# An antibody Fv against the helices of DNA gyrase subunit A

The starting design is an antibody Fv modelled across a largely helical surface of DNA gyrase subunit A from Aeromicrobium duanguangcaii.

Target sequence: MRRHREPSHAEMLAQATDRLHIMQALDSALERWPEVSALAWEAESTEEFITQLGELLGIDETQATAVADLQLRRIPREQRAWIRAQVDEIKVELAHLRSTDPT

Starting design: VH: EVQLVESGGGLVKPGGSLRLSCAASGFTFSPRIFSWVRQTPEKRLEWVATILVTEGFIYFPDSVQGRFTISRDNAKNSLYLQMNSLRAEDTAVYYCARVGFLGGSPAFTSWGQGTTVTVSS VL: DIVMTQTPLSLSVTPGQPASISCKSSQSLDDYLYGNYLNWYLQKPGQSPQLLIYLASNRFSGVPDRFSGSGSGTDFTLKISRVEAEDVGVYYCLQNNMFPITFGGGTKVEIK

Co-folded model of the target and the binder:
């Protein structure tokens, strides 16, 4: 079987970078969940909550929106560990991709 | 290429113990995620254990909780499954599998050849 | 626990003809960020399982395009557009949305 279309090295790097960008924010929010939930409880609106998340966690609006959309089922310890594990895996993949740059 | 090789299977009596090993090559073992999956004689697949990045994040289904433990030795690129208080229903081919993330979803992306455990009087 | 139900239990296909396998979950597998947490695996005779499809519809690297996955929520389908001899084996669906990770009972595909 001949190789079919695959993502380029640059595309793989960009995809992994984008995934890490979101996943790091989720991991950070879950690590500080009591603070995150307090912001949600006290906020007057979703827009205010997202702004306050950005300030609390030092994250951008895209990241804060992803945090605000987290399902409550992701908060239990086993689910948080799953997200942490994904972050660690992406970091290893990025390090590998950067070390094998074809330039 | 990624390779996983299980060993340590055998015949054991009910109530006995057995330790399975999984040797990994072709990748950096830590911080990778691994699972044990077993296949019964009826060809059903059952998840048995997952160890995440750190040993504080270990998960088992109720069917083996309290009887099985999982550990890893990053220096030896090895994963272990300690099985105690074995029962006839634990008879299966035991696979070691690497968990990879594809589009944000975990999947068993690499599997070993399996090692057979038979629990019989 | 999320129960995964596969149908049919076995399937006998004339070479070159299509095949279709159903997998139903007892709870929705949909995740707002990633889609549906449903994988398909093939175990060829004498081999270990191998990943075919992830997130319900994405082919894993090296999987021929005659394999396609579809569905959402609780109802999923794996299709083989033209079955070849190398496609013989047992097909399993799997959910990884929640622990415990659970598999369907399997669908045996044979050539007649």
């Amino acid at each position: 079987m001949r190789r079919h279309r695959e993502p380029s090295h640059a595309e793989m790097l960009a995809q992994a970078t984008d995934r890490l960008h979101i996943m790091q924010a989720l991991d950070s929010a879950l690590e500080r969940w009591p603070e995150v939930s307090a912001l949600a409880w006290e906020a007057e609106s979703t827009e205010e909550f997202i702004t306050q998340l950005g300030e609390l966690l030092g994250i951008d609006e895209t990241q804060a929106t992803a945090v605000a959309d987290l399902q409550l089922r992701r908060i239990p310890r086993e689910q948080r560990a799953w997200i942490r594990a994904q972050v660690d895996e992406i970091k290893v993949e990025l390090a590998h991709l950067r070390s094998t740059d074809p330039t | 290429e990624v390779q996983l090789v299980e060993s340590g299977g055998g015949l054991v009596k009910p109530g006995g113990s057995l330790r399975l090993s999984c040797a990994a090559s072709g990748f950096t073992f830590s911080p990778r995620i691994f699972s044990w999956v077993r296949q019964t004689p009826e060809k059903r697949l059952e998840w048995v254990a997952t160890i995440l990045v750190t040993e504080g994040f270990i998960y088992f289904p109720d069917s083996v909780q309290g009887r099985f433990t999982i550990s890893r030795d990053n220096a030896k690129n090895s994963l272990y499954l300690q099985m105690n208080s074995l029962r006839a229903e634990d008879t299966a081919v035991y696979y070691c599998a690497r968990v990879g993330f594809l589009g944000g979803s975990p999947a068993f992306t690499s599997w070993g050849q399996g090692t057979t455990v038979t629990v019989s009087s | 626990d999320i129960v995964m139900t596969q149908t049919p239990l076995s399937l006998s296909v004339t070479p070159g003809q299509p095949a279709s396998i159903s997998c139903k979950s007892s709870q929705s597998l949909d995740d707002y960020l990633y889609g549906n947490y449903l994988n398909w695996y093939l175990q060829k005779p004498g081999q270990s399982p191998q990943l075919l499809i992830y997130l319900a519809s994405n082919r894993f690297s090296g999987v021929p395009d005659r394999f396609s996955g579809s569905g959402s929520g609780t109802d999923f389908t794996l299709k083989i557009s033209r079955v070849e001899a190398e496609d013989v084996g047992v097909y399993y669906c799997l959910q990884n949305n929640m622990f415990p990770i659970t598999f369907g009972g399997g669908t045996k595909v044979e050539i007649k």

Every binding verdict here comes from a predicted interface, so structures and outcomes alike are computed, not measured. Numbering is sequential along each chain, with no antibody scheme. Binder residues are marked heavy or light, and the rest are the target's.

The heavy chain follows the helix carrying Trp82, Ala85 and Glu89. Heavy Ile33, Leu52 and Pro106 gather around the target's Trp82 with light Phe99, while heavy Arg32 and Arg98 form salt bridges to its Glu89. Light Asp31 and Asn97 hold the target's Arg74, and light Tyr34 rests on Met23.

## The loops along the Trp82 helix

Trial 1 is the light M98R variant, and the predicted verdict is an impaired binder. The methionine only grazes Gln79, and the variant cannot be placed reliably, so contacts offer no explanation. A positive charge may be unwelcome so near Arg73 and Arg74.

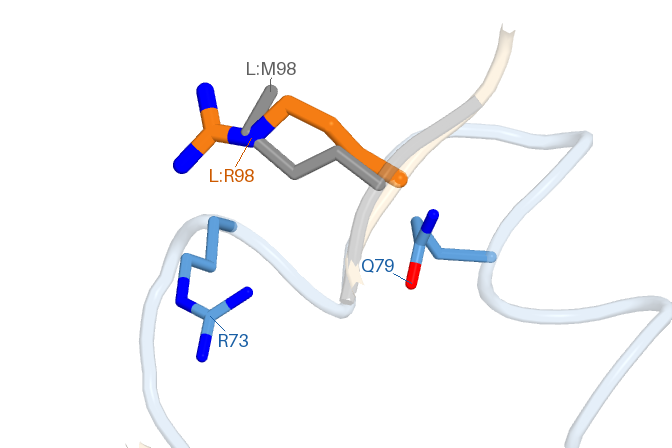
Light M98R beside target Arg73 and Gln79, with the old side chain gray, the new one orange and target residues blue. Here and below, any dashes link polar atoms that lie close in one sampled model; the text counts only contacts that most of the models share.

If heavy R32S+F57P+F101Q is applied, as in trial 2, predicted binding falls steeply. These mutations remove a salt bridge to Glu89, one ring lying on Arg77 and Ala81, and another on Gln86 and Glu89. Proline could also distort CDR-H2, but no dependable pose emerges and the blame cannot be divided. The starting sequence remains the working design.

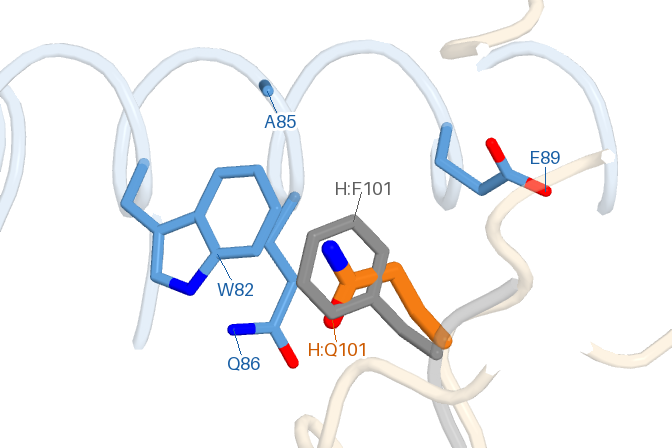
Heavy F101Q, laid onto the earlier design's pose, with target Trp82, Ala85, Gln86 and Glu89.

## CDR-L1, from Met23 to Arg74

In trial 3, predicted binding under light Y34F is greatly improved. The ring stays on Met23, but its neighbours settle differently: light Leu33 reaches Leu26, and Gln71 gains packing from light Asp31 and a backbone hydrogen bond from light Asp30. Light Tyr32 lets go of Ala66 and stops packing on Leu70, and heavy Phe101 leaves Glu89. Shedding the hydroxyl probably suits this greasy patch, where a polar group is costly to bury. This becomes the working design.

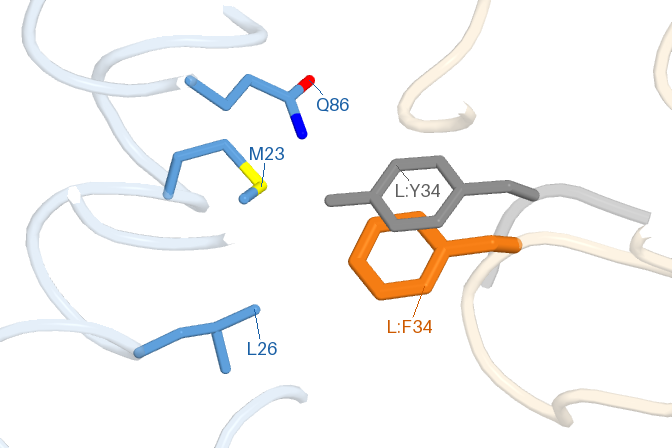
Light Y34F with target Met23, Leu26 and Gln86.

In trial 4, the computed effect of heavy E55D with light Y32W+F34Y is strongly detrimental. The tryptophan spreads over Leu26, Ala66 and Asp69 through Gln71, where tyrosine lay on Asp69. Heavy Asp55 loses the glutamate's contact with Arg84 yet stays near the like-charged Asp88. The contacts gained in trial 3 disappear, which casts suspicion on the restored hydroxyl, though the bulky indole could also displace light Leu33. None of the mutations is kept.

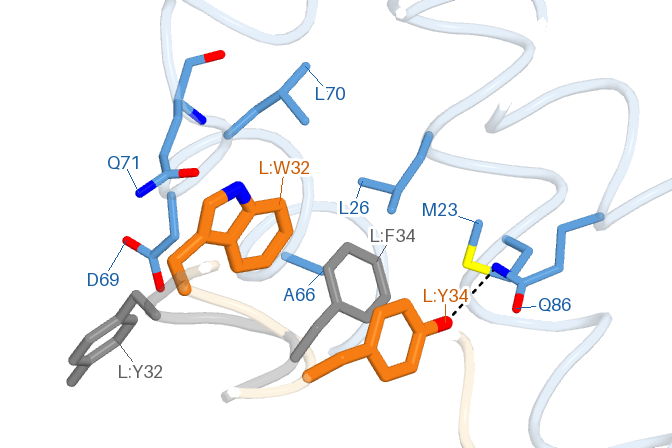
Light Y32W+F34Y with target residues including Met23, Leu26, Asp69 and Gln71.

Trial 5, light Q27A+D31H, is predicted to give a weaker binder. Light Gln27 only brushed Arg73, and alanine makes no lasting contact. Histidine gives up the aspartate's packing on Gln71 and salt bridge to Arg74, while light Leu33 slips off Leu26 and Ala66. The lost charge pair seems the likelier cause, and both mutations are dropped.

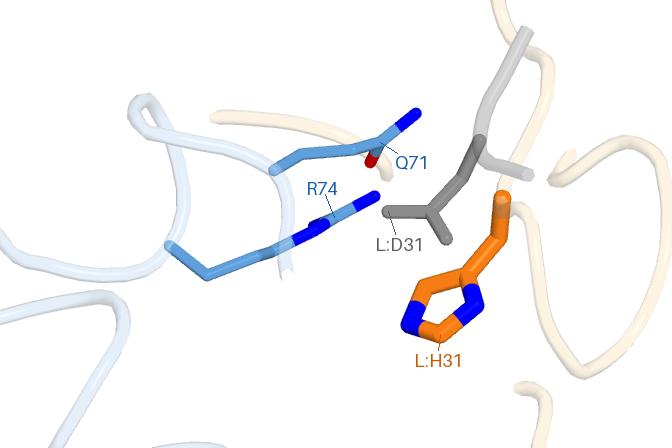
Light D31H with target Gln71 and Arg74.

## The heavy loops and the Arg73–Arg74 pair

With heavy F29Y+I33V applied in trial 6, predicted binding goes up. The tyrosine keeps the ring's contacts with Val92, Glu93 and His96 and adds Glu89, while the smaller valine holds Trp82 but leaves Ala85. Glu89 also gains a backbone hydrogen bond from heavy Arg32 and packing from heavy Phe101. A closer fit around Glu89 may explain the gain, and the pair enters the working design together.

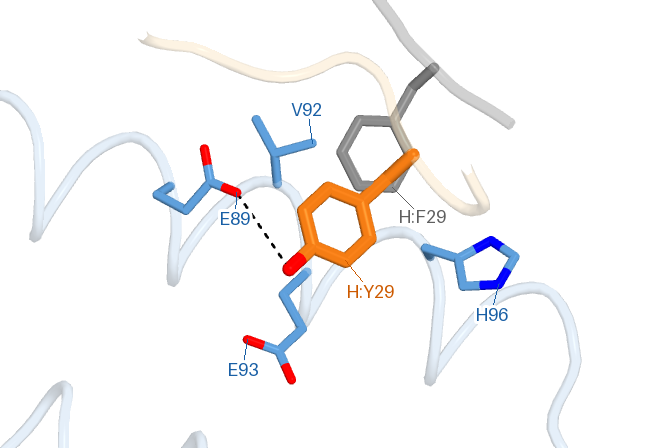
Heavy F29Y with target Glu89, Val92, Glu93 and His96.

Modelled binding under light N97D, trial 7, is essentially preserved. Asparagine already hydrogen-bonds to Arg74 through backbone and side chain. Aspartate keeps the backbone bond, adds one to Gln79 and forms salt bridges with Arg73 and Arg74. The cost of stripping water from these charges may cancel their attraction. The working design keeps asparagine.

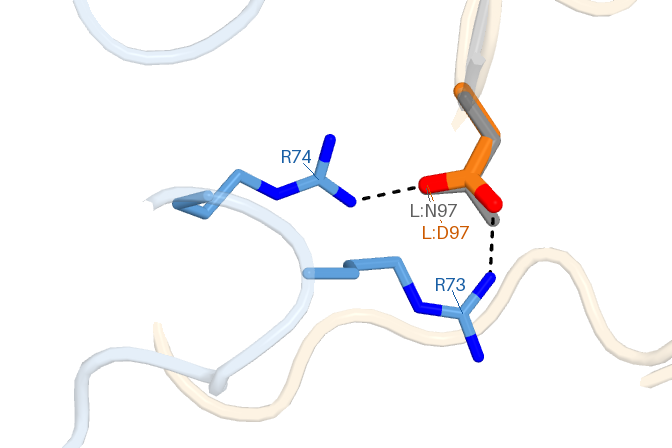
Light N97D with target Arg73 and Arg74.

In trial 8, the predicted effect of heavy G104T is detrimental. Glycine makes a backbone hydrogen bond to Gln86, whereas threonine merely skims Gln86 and Met23. A branched side chain probably disfavors the loop shape that bond needs, and new contacts elsewhere, including light Phe34 on Leu26, do not compensate. Glycine stays.

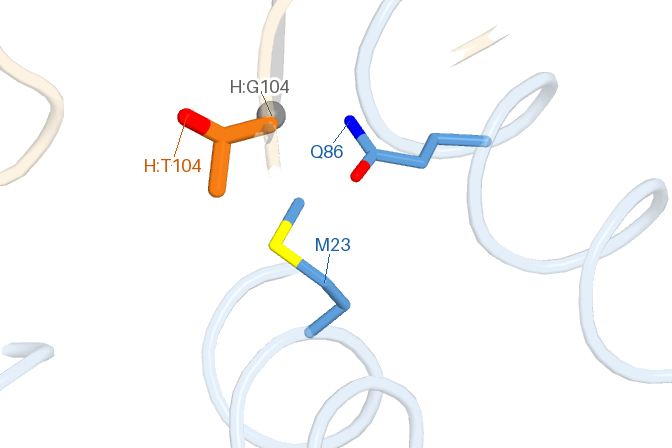
Heavy G104T with target Met23 and Gln86.

Trial 9 combines heavy R32Y with light D31N+Y37N, and the computed verdict is a severely impaired binder. Heavy Tyr32 still covers Asp88, Glu89 and Val92, but without the arginine's charge or its backbone bond to Glu89. Arg74 loses both its salt bridge from light Asp31 and its packing from light Tyr37. Poorer charge matching at both sites is a plausible reading, and the set is discarded.

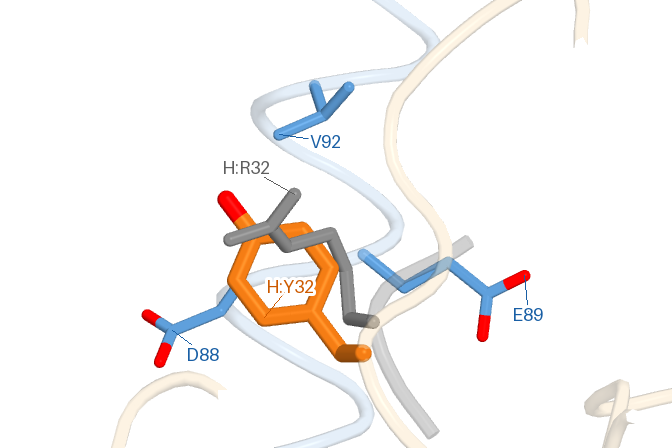
Heavy R32Y with target Asp88, Glu89 and Val92.

## The flanks at His96 and Ala66–Arg73

If heavy T28P+F57Y and light L33I are applied, as in trial 10, binding is expected to rise. Proline keeps the threonine's contact with His96 and adds a backbone hydrogen bond, while heavy Tyr57 sits on Ala81 as phenylalanine did. Light Ile33 extends the leucine's footprint from Leu26 and Ala66 to Asp69 and Leu70. Nearby, light Phe34 reaches Ile22 and light Tyr32 shifts from Asp69 to Gln71; heavy Tyr59 also bonds to the Glu78 backbone. Either flank could supply the gain, and all three mutations are carried forward.

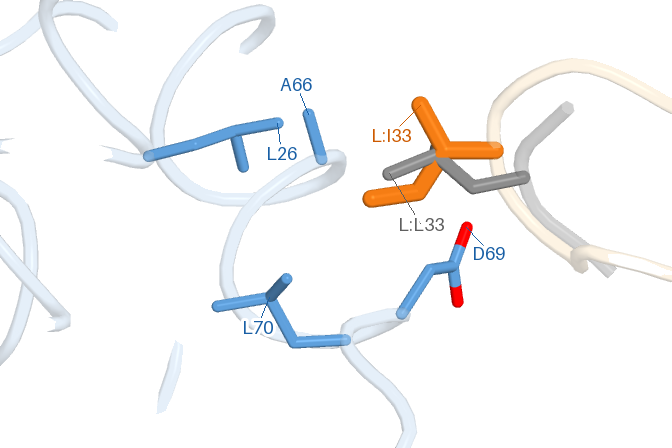
Light L33I with target Leu26, Ala66, Asp69 and Leu70.

In trial 11, predicted binding under light M98L is about unchanged. Leucine leans on Arg73, where methionine only grazed Arg73 and Gln79. This position seems to contribute little, tolerating another neutral side chain although arginine fared poorly. Methionine is retained.

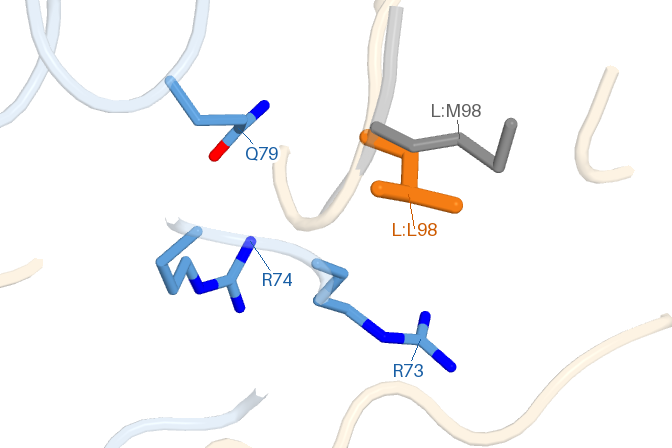
Light M98L with target Arg73, Arg74 and Gln79.

The modelled effect of light Y32S in trial 12 is neutral. Serine maintains the contact with Gln71 and adds a hydrogen bond to the Asp69 backbone. The ring thus appears dispensable in this setting, though the working design keeps it.

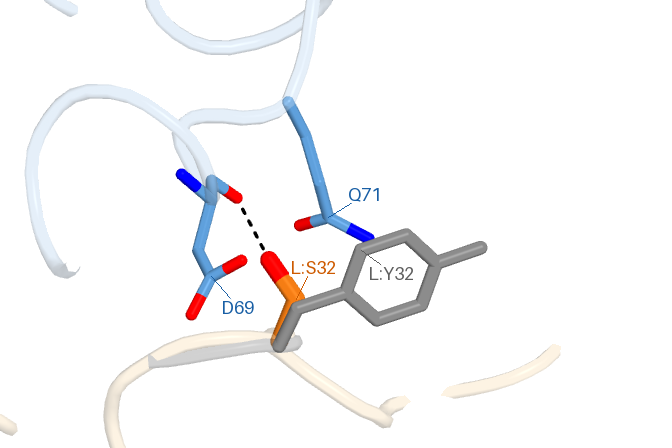
Light Y32S with target Asp69 and Gln71.

## CDR-L3 and the heavy-chain face

Trial 13 is heavy Y29S+R32S with light N97D, predicted to be a much poorer binder. Neither serine holds the target, so the old side chains' packing from Asp88 to His96 vanishes, and heavy Pro28 loses its hydrogen bond. Light Asp97 again pairs with Arg73 and Arg74. Since that mutation was neutral alone, the shortened heavy side chains are the probable cause. The set is not kept.

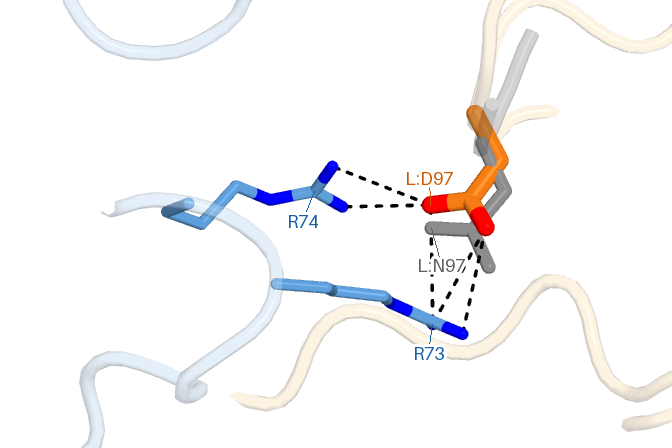
Light N97D with target Arg73 and Arg74.

When trial 14 applies heavy L52I+L102S with light N97D, computed binding goes down. Heavy Ile52 adds Trp82 to the leucine's contacts with Ala81 and Ala85, and heavy Ser102 brushes Arg19 where leucine had no stable partner. Light Asp97 bridges both arginines, but light Asp31 loses Arg74, and the backbone bonds from heavy Pro28 and heavy Gly104 break. These indirect losses may outweigh the gains, and the working design stands.

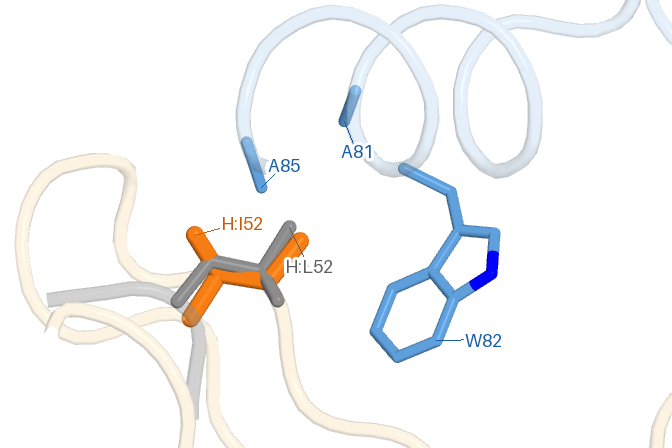
Heavy L52I with target Ala81, Trp82 and Ala85.

In trial 15, predicted binding under heavy V99R with light D31T+N97M is badly impaired. The variant has no trustworthy pose, so only the old contacts can guide us. A long charged side chain replaces a valine packed on Trp82, and Arg74 loses the side chains that gave it a salt bridge and a hydrogen bond. Either change could be damaging, and none of the mutations is adopted.

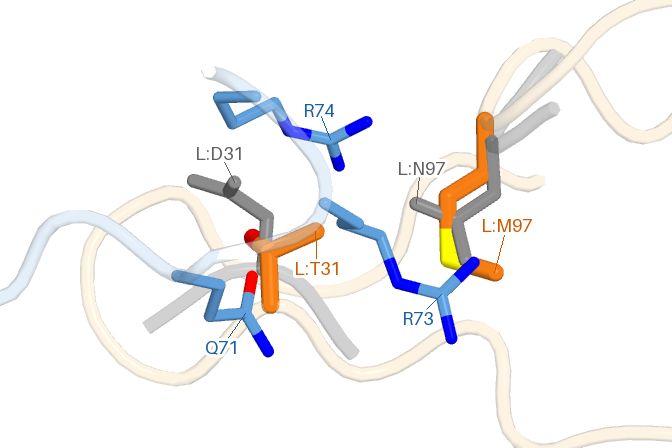
Light D31T+N97M, laid onto the earlier design's pose, with target Gln71, Arg73 and Arg74.

## The whole interface

The best design is the one from trial 10, carrying heavy T28P+F29Y+I33V+F57Y and light L33I+Y34F.

Final design: VH: EVQLVESGGGLVKPGGSLRLSCAASGFPYSPRVFSWVRQTPEKRLEWVATILVTEGYIYFPDSVQGRFTISRDNAKNSLYLQMNSLRAEDTAVYYCARVGFLGGSPAFTSWGQGTTVTVSS VL: DIVMTQTPLSLSVTPGQPASISCKSSQSLDDYIFGNYLNWYLQKPGQSPQLLIYLASNRFSGVPDRFSGSGSGTDFTLKISRVEAEDVGVYYCLQNNMFPITFGGGTKVEIK

It is predicted to bind far better than the start, with a confidently modelled interface. The light framework also meets the target's N-terminus, where light Asp65 pairs with Arg2 and light Glu86 with Arg3, although no trial mutates these positions.

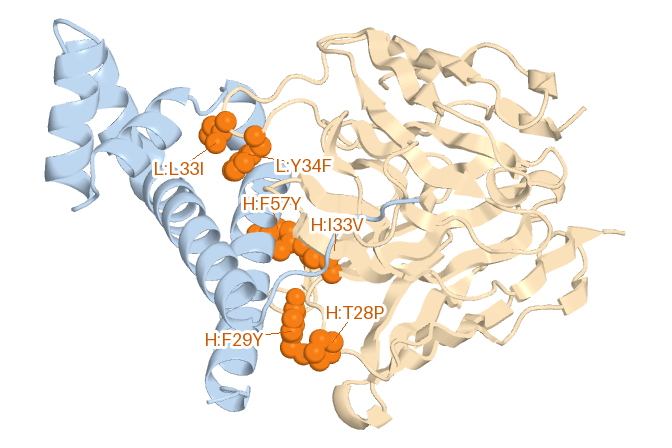
The final complex, with the target pale blue, the binder pale orange and side chains that differ from the start as orange spheres.

The predictions favor nonpolar side chains on the patch around Met23 and Leu26. Phenylalanine in place of tyrosine at light 34 is the clearest single gain, and light Ile33 packs beside it. Along the Trp82 helix, they favor an aromatic ring at heavy 29, glycine at heavy 104, and a hydrophobic collar around the tryptophan from heavy Val33, Val99, Phe101 and Pro106 and light Phe99.

They also favor matched charges: light Asp31 against Arg74, supported by a hydrogen-bonding side chain at light 97, and heavy Arg32 and Arg98 near the target's Glu89. Every variant replacing light Asp31 or heavy Arg32 fares worse, though always alongside other mutations. Light 32 accepts serine and light 98 leucine, while extra salt bridges from light 97 bring no predicted gain. The changes to avoid are arginine at light 98, threonine at heavy 104 and, less certainly, small side chains at heavy 29 and 32 or a charge in the collar around Trp82.